Scientist: What surface does this 90-residue minibinder cover on its target, a SnoaL-like domain-containing protein from Actinomycetes?

Target: MSDEITLPEIQEFIAGFWYHYDEGHFDEVGARIGEEMHYLSRSQSGNCPFEHLLAAELHDGAETLAWLIEHRNENPYPCRHHATNVFRLSVDGDSVHVRFYLYVNQITNHVPFGVSSGVVDVGIRRAGDGLVFTSMTVTLDADDSIPFAQHAAEAASASTQPA

Starting binder: MINIEDLEKSIEKAKKIVDIAIKLNESGLVSLEVVQKLNKYISIMNIVKKRLERLIKKGDDDSEEAKKLLEIYELAKKAFFEIIEKVEKN

In silico complex, binder last:
Amino acid sequence: MSDEITLPEIQEFIAGFWYHYDEGHFDEVGARIGEEMHYLSRSQSGNCPFEHLLAAELHDGAETLAWLIEHRNENPYPCRHHATNVFRLSVDGDSVHVRFYLYVNQITNHVPFGVSSGVVDVGIRRAGDGLVFTSMTVTLDADDSIPFAQHAAEAASASTQPA
Amino acid sequence: MINIEDLEKSIEKAKKIVDIAIKLNESGLVSLEVVQKLNKYISIMNIVKKRLERLIKKGDDDSEEAKKLLEIYELAKKAFFEIIEKVEKN
């Protein structure tokens, strides 16, 4: 079938993707996206106050690339996407499924700060001499994310308990 | 009708406030966390404004998408000034 896709290959592929996205190298971004691509971006609950800014679902590679280009160009600030804690979840035919943490920092008004964090699940397969994404699900943290929301709800219930 | 000039005016006012907050942070009077939260909400306001500009260019300024974006802009603006109110109470 295919040679095993190794963790070092996966790490380099993912790091390159976010680097090229952040720098606006969209030909390089597009080269990493399969023609068959399912892209999903959401908060964990799907219902945070800013959900409409971050939510997307796209069903092919061309549509996904177009959205990513538009999304990056709408942000006028320098930003950096950091992928960490990368590990393989499973193999499904020609694809490997991988999870990693995402942290994004940005410079606004000359001040660097963290804008978001989350968990990303991707499907990756070999294509020619390289790799392509076949799926990407970006689940961004918000105040209502599990398990944080569970801890916050438990604390609020204890503090608002009527006499 | 969406008034981009009003959105820009609010962003420019907010930017001047952040400039002051940065100077106060350098003097130890305002925390870095406060400056970072203010920057978060300005960046949201500005990103939303750019999306609204795109929708206006396409003639979609009366769409449901435009209405939702304006609500998000106002939410971010409200959150920005609530932080300022808290800081001023000290």
């Amino acid at each position: 079938m295919s040679d095993e896709i190794t963790l070092p290959e996966i790490q380099e592929f993912i790091a390159g993707f976010w680097y090229h996205y952040d720098e606006g190298h969209f030909d390089e971004v597009g080269a990493r996206i399969g023609e068959e691509m399912h892209y999903l971006s959401r908060s964990q609950s799907g219902n945070c106050p800013f959900e409409h800014l971050l939510a997307a679902e796209l069903h092919d590679g061309a549509e996904t690339l177009a959205w990513l280009i538009e999304h990056r160009n709408e942000n006028p600030y320098p930003c950096r996407h950091h992928a960490t804690n990368v590990f393989r979840l499973s193999v499904d035919g020609d694809s490997v499924h991988v999870r990693f943490y995402l942290y994004v920092n940005q410079i606004t008004n000359h001040v660097p700060f963290g804008v978001s964090s989350g968990v990303v699940d991707v499907g990756i397969r070999r294509a020619g001499d390289g790799l392509v994404f076949t799926s990407m699900t970006v689940t961004l943290d918000a105040d209502d994310s599990i398990p944080f929301a569970q801890h916050a709800a438990e604390a609020a219930s204890a503090s608002t308990q009527p006499a | 009708m969406i008034n981009i000039e009003d959105l820009e005016k609010s962003i420019e006012k907010a930017k001047k406030i952040v400039d002051i907050a940065i100077k106060l942070n350098e003097s130890g009077l305002v925390s870095l966390e406060v400056v970072q939260k203010l920057n978060k909400y300005i960046s949201i306001m500005n990103i939303v404004k750019k999306r609204l500009e795109r929708l206006i260019k396409k003639g979609d300024d009366d769409s449901e998408e435009a209405k939702k974006l304006l609500e998000i802009y106002e939410l971010a603006k409200k959150a920005f000034f609530e932080i300022i109110e808290k800081v001023e109470k000290n």

Colleague: It covers a hydrophobic patch at the target's Phe50 and Leu53, an acidic helix bearing Glu70 and Glu74, the loop around Tyr77, and the strands and turn from Gln106 to Phe113. All structures and binding effects here are computed and would need confirming by experiment.

Scientist: Does the binder replacement p.Val48Tyr make the association less stable?

Colleague: Yes, it is predicted to be less stable. Val48, in binder helix 2, rests against the target's Leu53, whereas tyrosine cannot be placed with confidence. The ring may be too large, and valine stays.

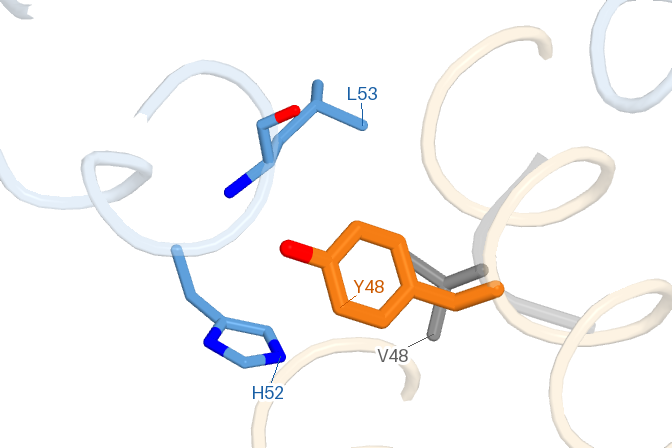
The p.Val48Tyr replacement beside target His52 and Leu53, with the old side chain gray, the new one orange and target residues blue. Only one of the repeated predictions is pictured each time, with dashes for its possible hydrogen bonds; the description keeps to bonds found in a majority of the models.

Scientist: How would you classify the effect of p.Ser43Ile on binding?

Colleague: Predicted binding increases. Ser43, in helix 2, only grazes the target's Tyr77, Gln106, Thr108 and Phe113, while isoleucine packs against both aromatic rings. That hydrophobic contact probably outweighs a lost salt bridge between binder Arg54 and target Glu70. This becomes the working design, the basis for further variants.

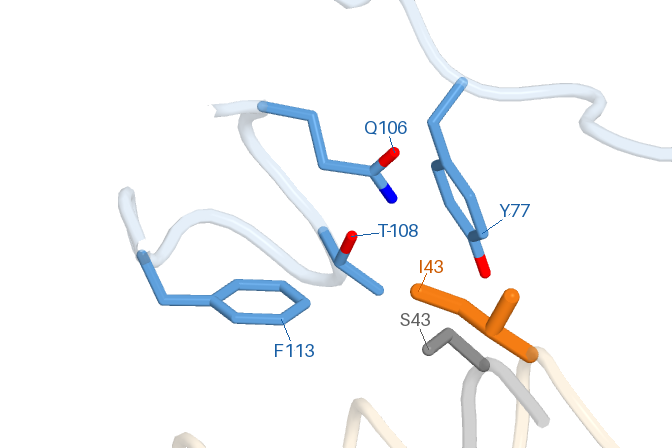
The p.Ser43Ile replacement among target Tyr77, Gln106, Thr108 and Phe113.

Scientist: Is binding diminished in the p.Asn39Tyr variant?

Colleague: Yes, in the prediction. Asn39, in helix 2, hydrogen-bonds to the target's Asn109 and Thr108 backbone. Tyrosine touches target Thr108 and Val111 but makes neither bond, suggesting that the small amide suits these polar groups better. Asparagine stays.

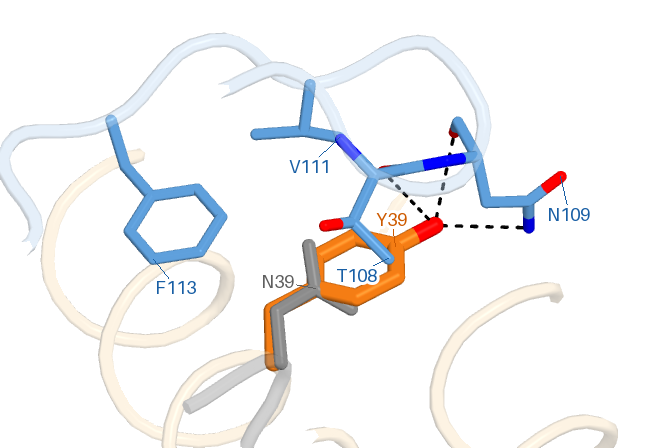
The p.Asn39Tyr replacement near target Thr108, Asn109, Val111 and Phe113.

Scientist: Would a p.Asn46His variant lose grip on the target?

Colleague: No, its grip is expected to tighten. In the working design, Asn46 of helix 2 has no lasting target contact. Histidine lies against the target's Pro76 and Tyr77, plausibly because its flat ring offers them more surface. It is carried forward.

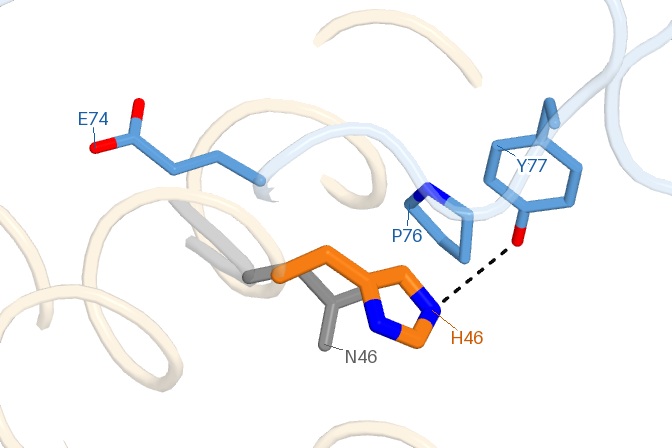
The p.Asn46His replacement beside target Glu74, Pro76 and Tyr77.

Scientist: Does p.Lys15Glu destabilize the association?

Colleague: No, computed stability is about the same. Lys15, in helix 1, brushes the target's Tyr77 and Asn109. Glutamate hydrogen-bonds to that tyrosine, but binder Ile43 loses contact with target Thr108, so the effects may cancel. Lysine remains.

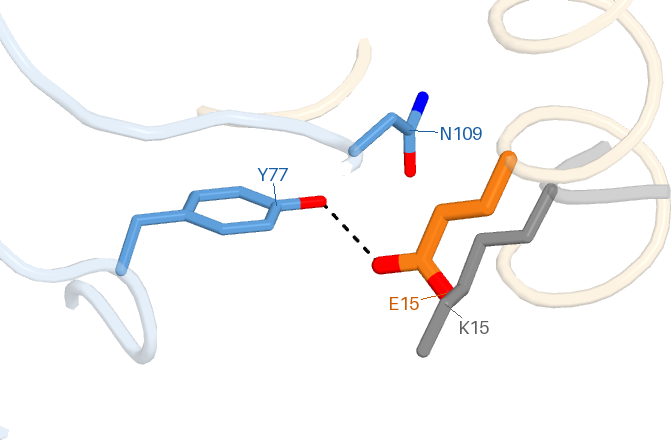
The p.Lys15Glu replacement near target Tyr77 and Asn109.

Scientist: Is binding increased, decreased or unchanged with p.Arg54Val?

Colleague: Decreased, as modelled. In the working design, Arg54 of helix 2 forms salt bridges with the target's Glu70 and Glu74. Short, uncharged valine engages neither, and binder Lys50 also loses contact with that Glu74. The missing charge pairing is the likely cost, and arginine stays.

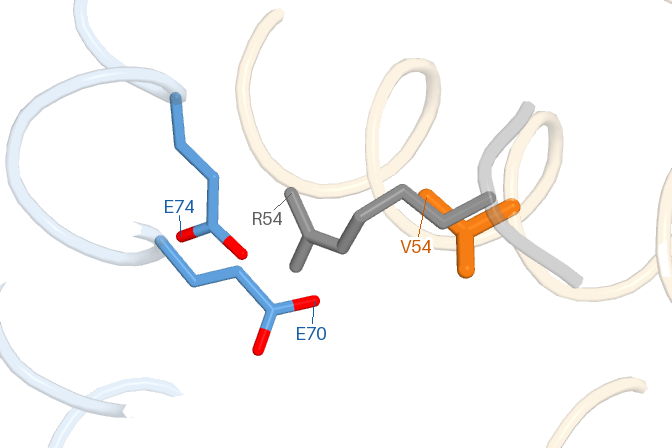
The p.Arg54Val replacement opposite target Glu70 and Glu74.

Scientist: Does p.Arg54Ile diminish binding?

Colleague: Yes, predicted binding falls. Isoleucine also makes no steady contact with the target's two glutamates, so a somewhat larger hydrophobic group apparently cannot supply arginine's reach and charge. The variant is dropped.

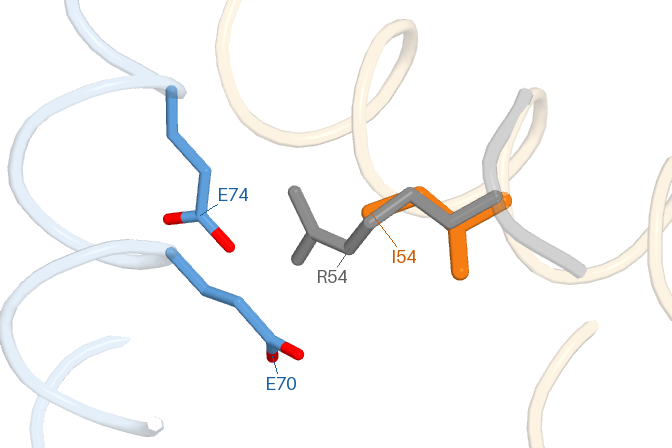
The p.Arg54Ile replacement opposite target Glu70 and Glu74.

Scientist: Would p.Leu70Met loosen the binder's grip?

Colleague: No, the modelled grip is much the same. Neither side chain at this helix 3 position engages the target consistently, and leucine is retained.

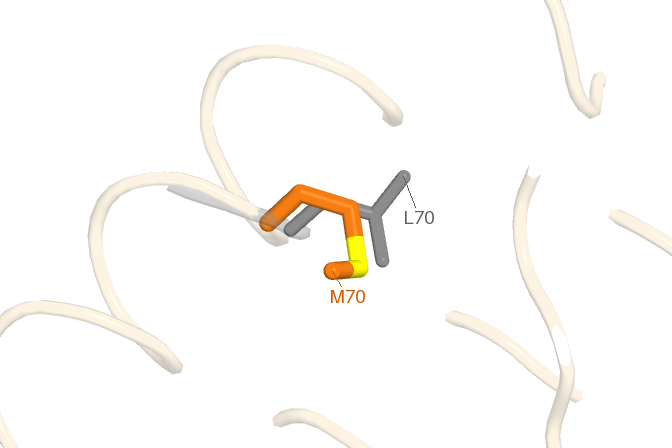
The p.Leu70Met replacement, with no target residue close enough to draw.

Scientist: Is the association less stable with p.Asn39Arg?

Colleague: Yes, according to the prediction. Arginine hydrogen-bonds to the target's Thr108 and Val111 but lacks asparagine's bond to target Asn109. Binder Lys15, Val18 and Asp19 gain contacts with that Asn109, while binder Ile22 and Val35 lose theirs with target Val111. Like tyrosine, arginine may be too big to preserve the local fit, despite the new bonds. Asparagine stays.

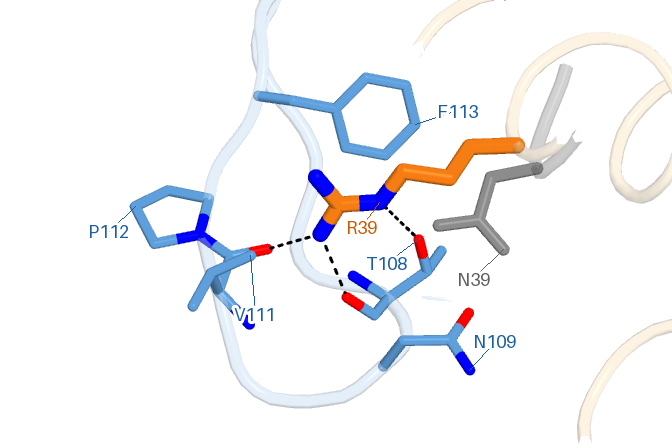
The p.Asn39Arg replacement near target Thr108, Asn109, Val111 and Phe113.

Scientist: How would you classify binding with p.Lys68Leu?

Colleague: Essentially unchanged in the prediction. Both residues lean on the target's His52 from helix 3, suggesting that this contact needs no positive charge. Lysine remains.

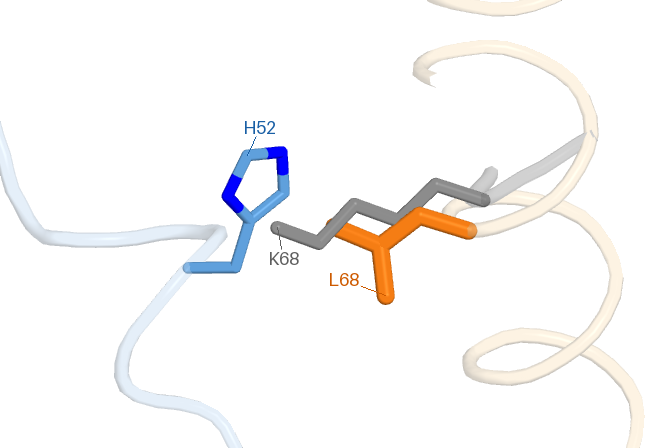
The p.Lys68Leu replacement beside target His52.

Scientist: Is binding diminished in the p.Leu69Phe variant?

Colleague: Yes, computed binding is weaker. Leu69, in helix 3, hardly reaches the target's His52 and Leu53, while phenylalanine presses against both. However, binder Ile43 loses contact with target Tyr77, so the ring may unsettle the fit elsewhere. Leucine stays.

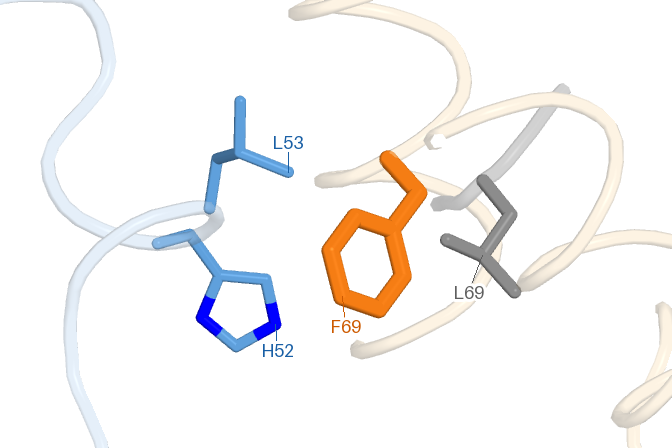
The p.Leu69Phe replacement beside target His52 and Leu53.

Scientist: Would a p.Ile22Leu/p.Lys50Ala variant lose grip?

Colleague: No, its predicted grip tightens, and it becomes the working design. Before and after, position 22 in helix 1 touches target Val111, and position 50 in helix 2 touches target Glu74. These contacts do not explain the gain, and neither replacement can be credited alone.

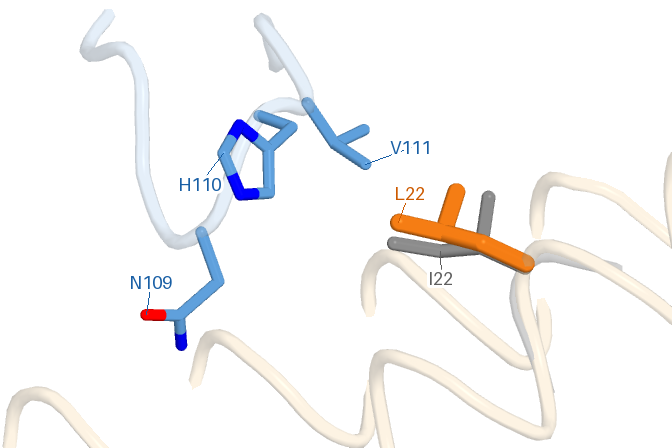
The p.Ile22Leu replacement near target Asn109, His110 and Val111.

Scientist: Does p.Asn90Ser make the association less stable?

Colleague: No, stability is expected to be similar. Neither polar residue holds a target contact from the binder's C-terminus, and asparagine is retained.

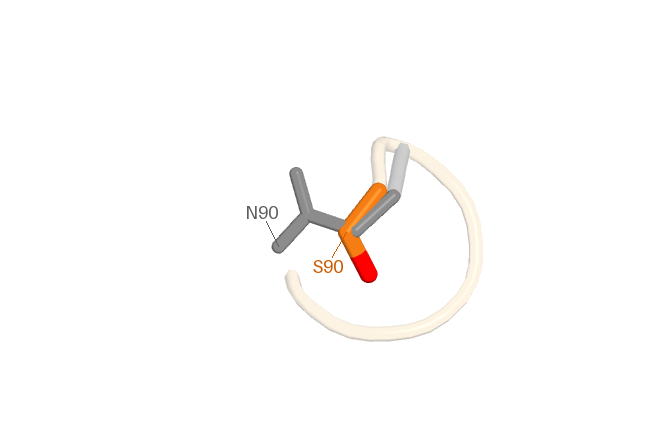
The p.Asn90Ser replacement, with no target residue close enough to draw.

Scientist: Does p.Ile17Thr/p.Ala79Ile leave binding increased, decreased or unchanged?

Colleague: About unchanged, as computed. Position 17 in helix 1 has no steady target contact either way. In helix 3, Ile79 reaches target Phe50, which alanine does not, and binder Gln36 gains a hydrogen bond to the target's Pro112 backbone. Why these additions bring no net benefit is unclear, and neither replacement is kept.

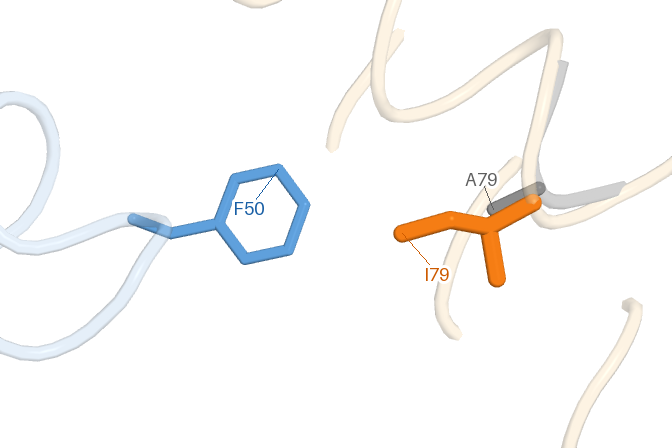
The p.Ala79Ile replacement beside target Phe50.

Scientist: Is binding diminished with p.Ile44Tyr?

Colleague: No, it is predicted to be enhanced. Ile44, in helix 2, contacts the target's Phe50, while tyrosine spans both Phe50 and Leu53. Its ring probably covers this hydrophobic patch more fully, and it joins the working design.

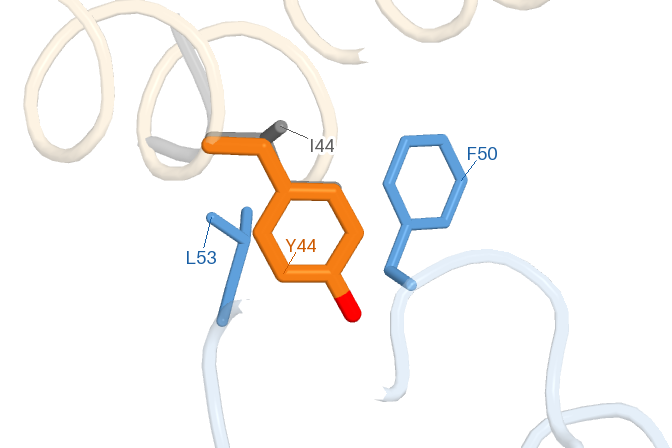
The p.Ile44Tyr replacement beside target Phe50 and Leu53.

Scientist: Would the binder lose grip with p.Ile43Thr?

Colleague: Yes, its modelled grip loosens. Ile43 now sits against the target's Tyr77 and Thr108. Threonine trades that packing for a hydrogen bond to target Gln106, and binder Arg54 loses its salt bridge to target Glu70. Taken with serine, this suggests that the site prefers hydrophobic bulk to a small hydroxyl-bearing residue. Isoleucine stays.

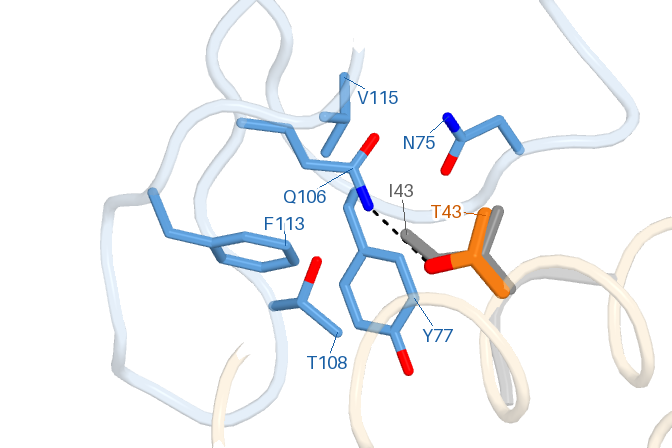
The p.Ile43Thr replacement among target Tyr77, Gln106, Thr108 and Phe113.

Scientist: Does p.Arg54Val/p.Glu65Ser destabilize the association?

Colleague: Yes, it is predicted to be far less stable. Valine gives up the salt bridges to target Glu70 and Glu74, and serine loses the hydrogen bond from Glu65, in helix 3, to target His52. Valine alone is unfavorable in an earlier design, so the losses may compound, but serine's share is not isolated. Neither is kept.

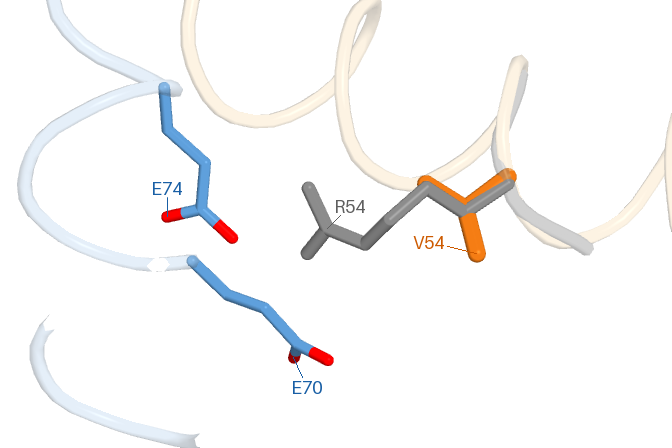
The p.Arg54Val replacement opposite target Glu70 and Glu74.

Scientist: Which design comes out best overall?

Colleague: The one carrying p.Ile22Leu/p.Ser43Ile/p.Ile44Tyr/p.Asn46His/p.Lys50Ala. It is predicted to bind far better than the starting design, and its interface is modelled with confidence.

Its sequence: MINIEDLEKSIEKAKKIVDIALKLNESGLVSLEVVQKLNKYIIYMHIVKARLERLIKKGDDDSEEAKKLLEIYELAKKAFFEIIEKVEKN

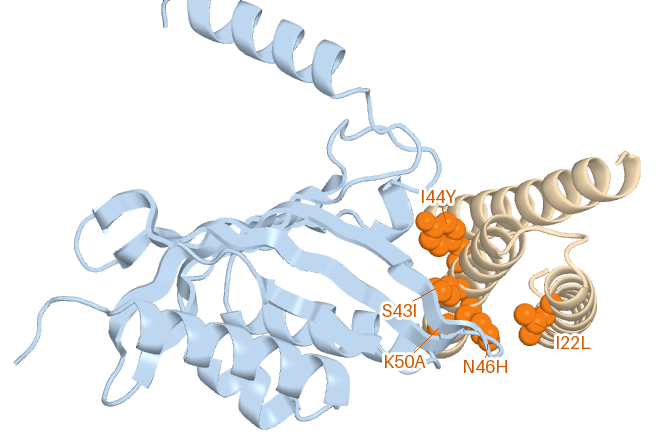
The whole final complex, with the target pale blue, the binder pale orange and side chains that differ from the start as orange spheres.

Scientist: What does this target want from a binder?

Colleague: The predictions favor an interface carried mainly by binder helix 2. A compact amide at 39 bonds to target Thr108 and Asn109, a hydrophobic side chain at 43 and a ring at 46 meet target Tyr77, and an aromatic at 44 covers target Phe50 and Leu53. Long, positive side chains suit the acidic helix, where binder Arg51 pairs with target Glu74 and binder Arg54 with both glutamates.

In support, binder Leu22 touches target Val111, binder Ile72, Leu75 and Ala76 gather around target Phe50, and binder Glu65 bonds to target His52.

On the binder, the predictions disfavor bulky residues at 39, large rings at 48 and 69, small polar residues at 43 and hydrophobic replacements at 54. An added contact is no guarantee of better predicted binding, especially when it displaces an existing one.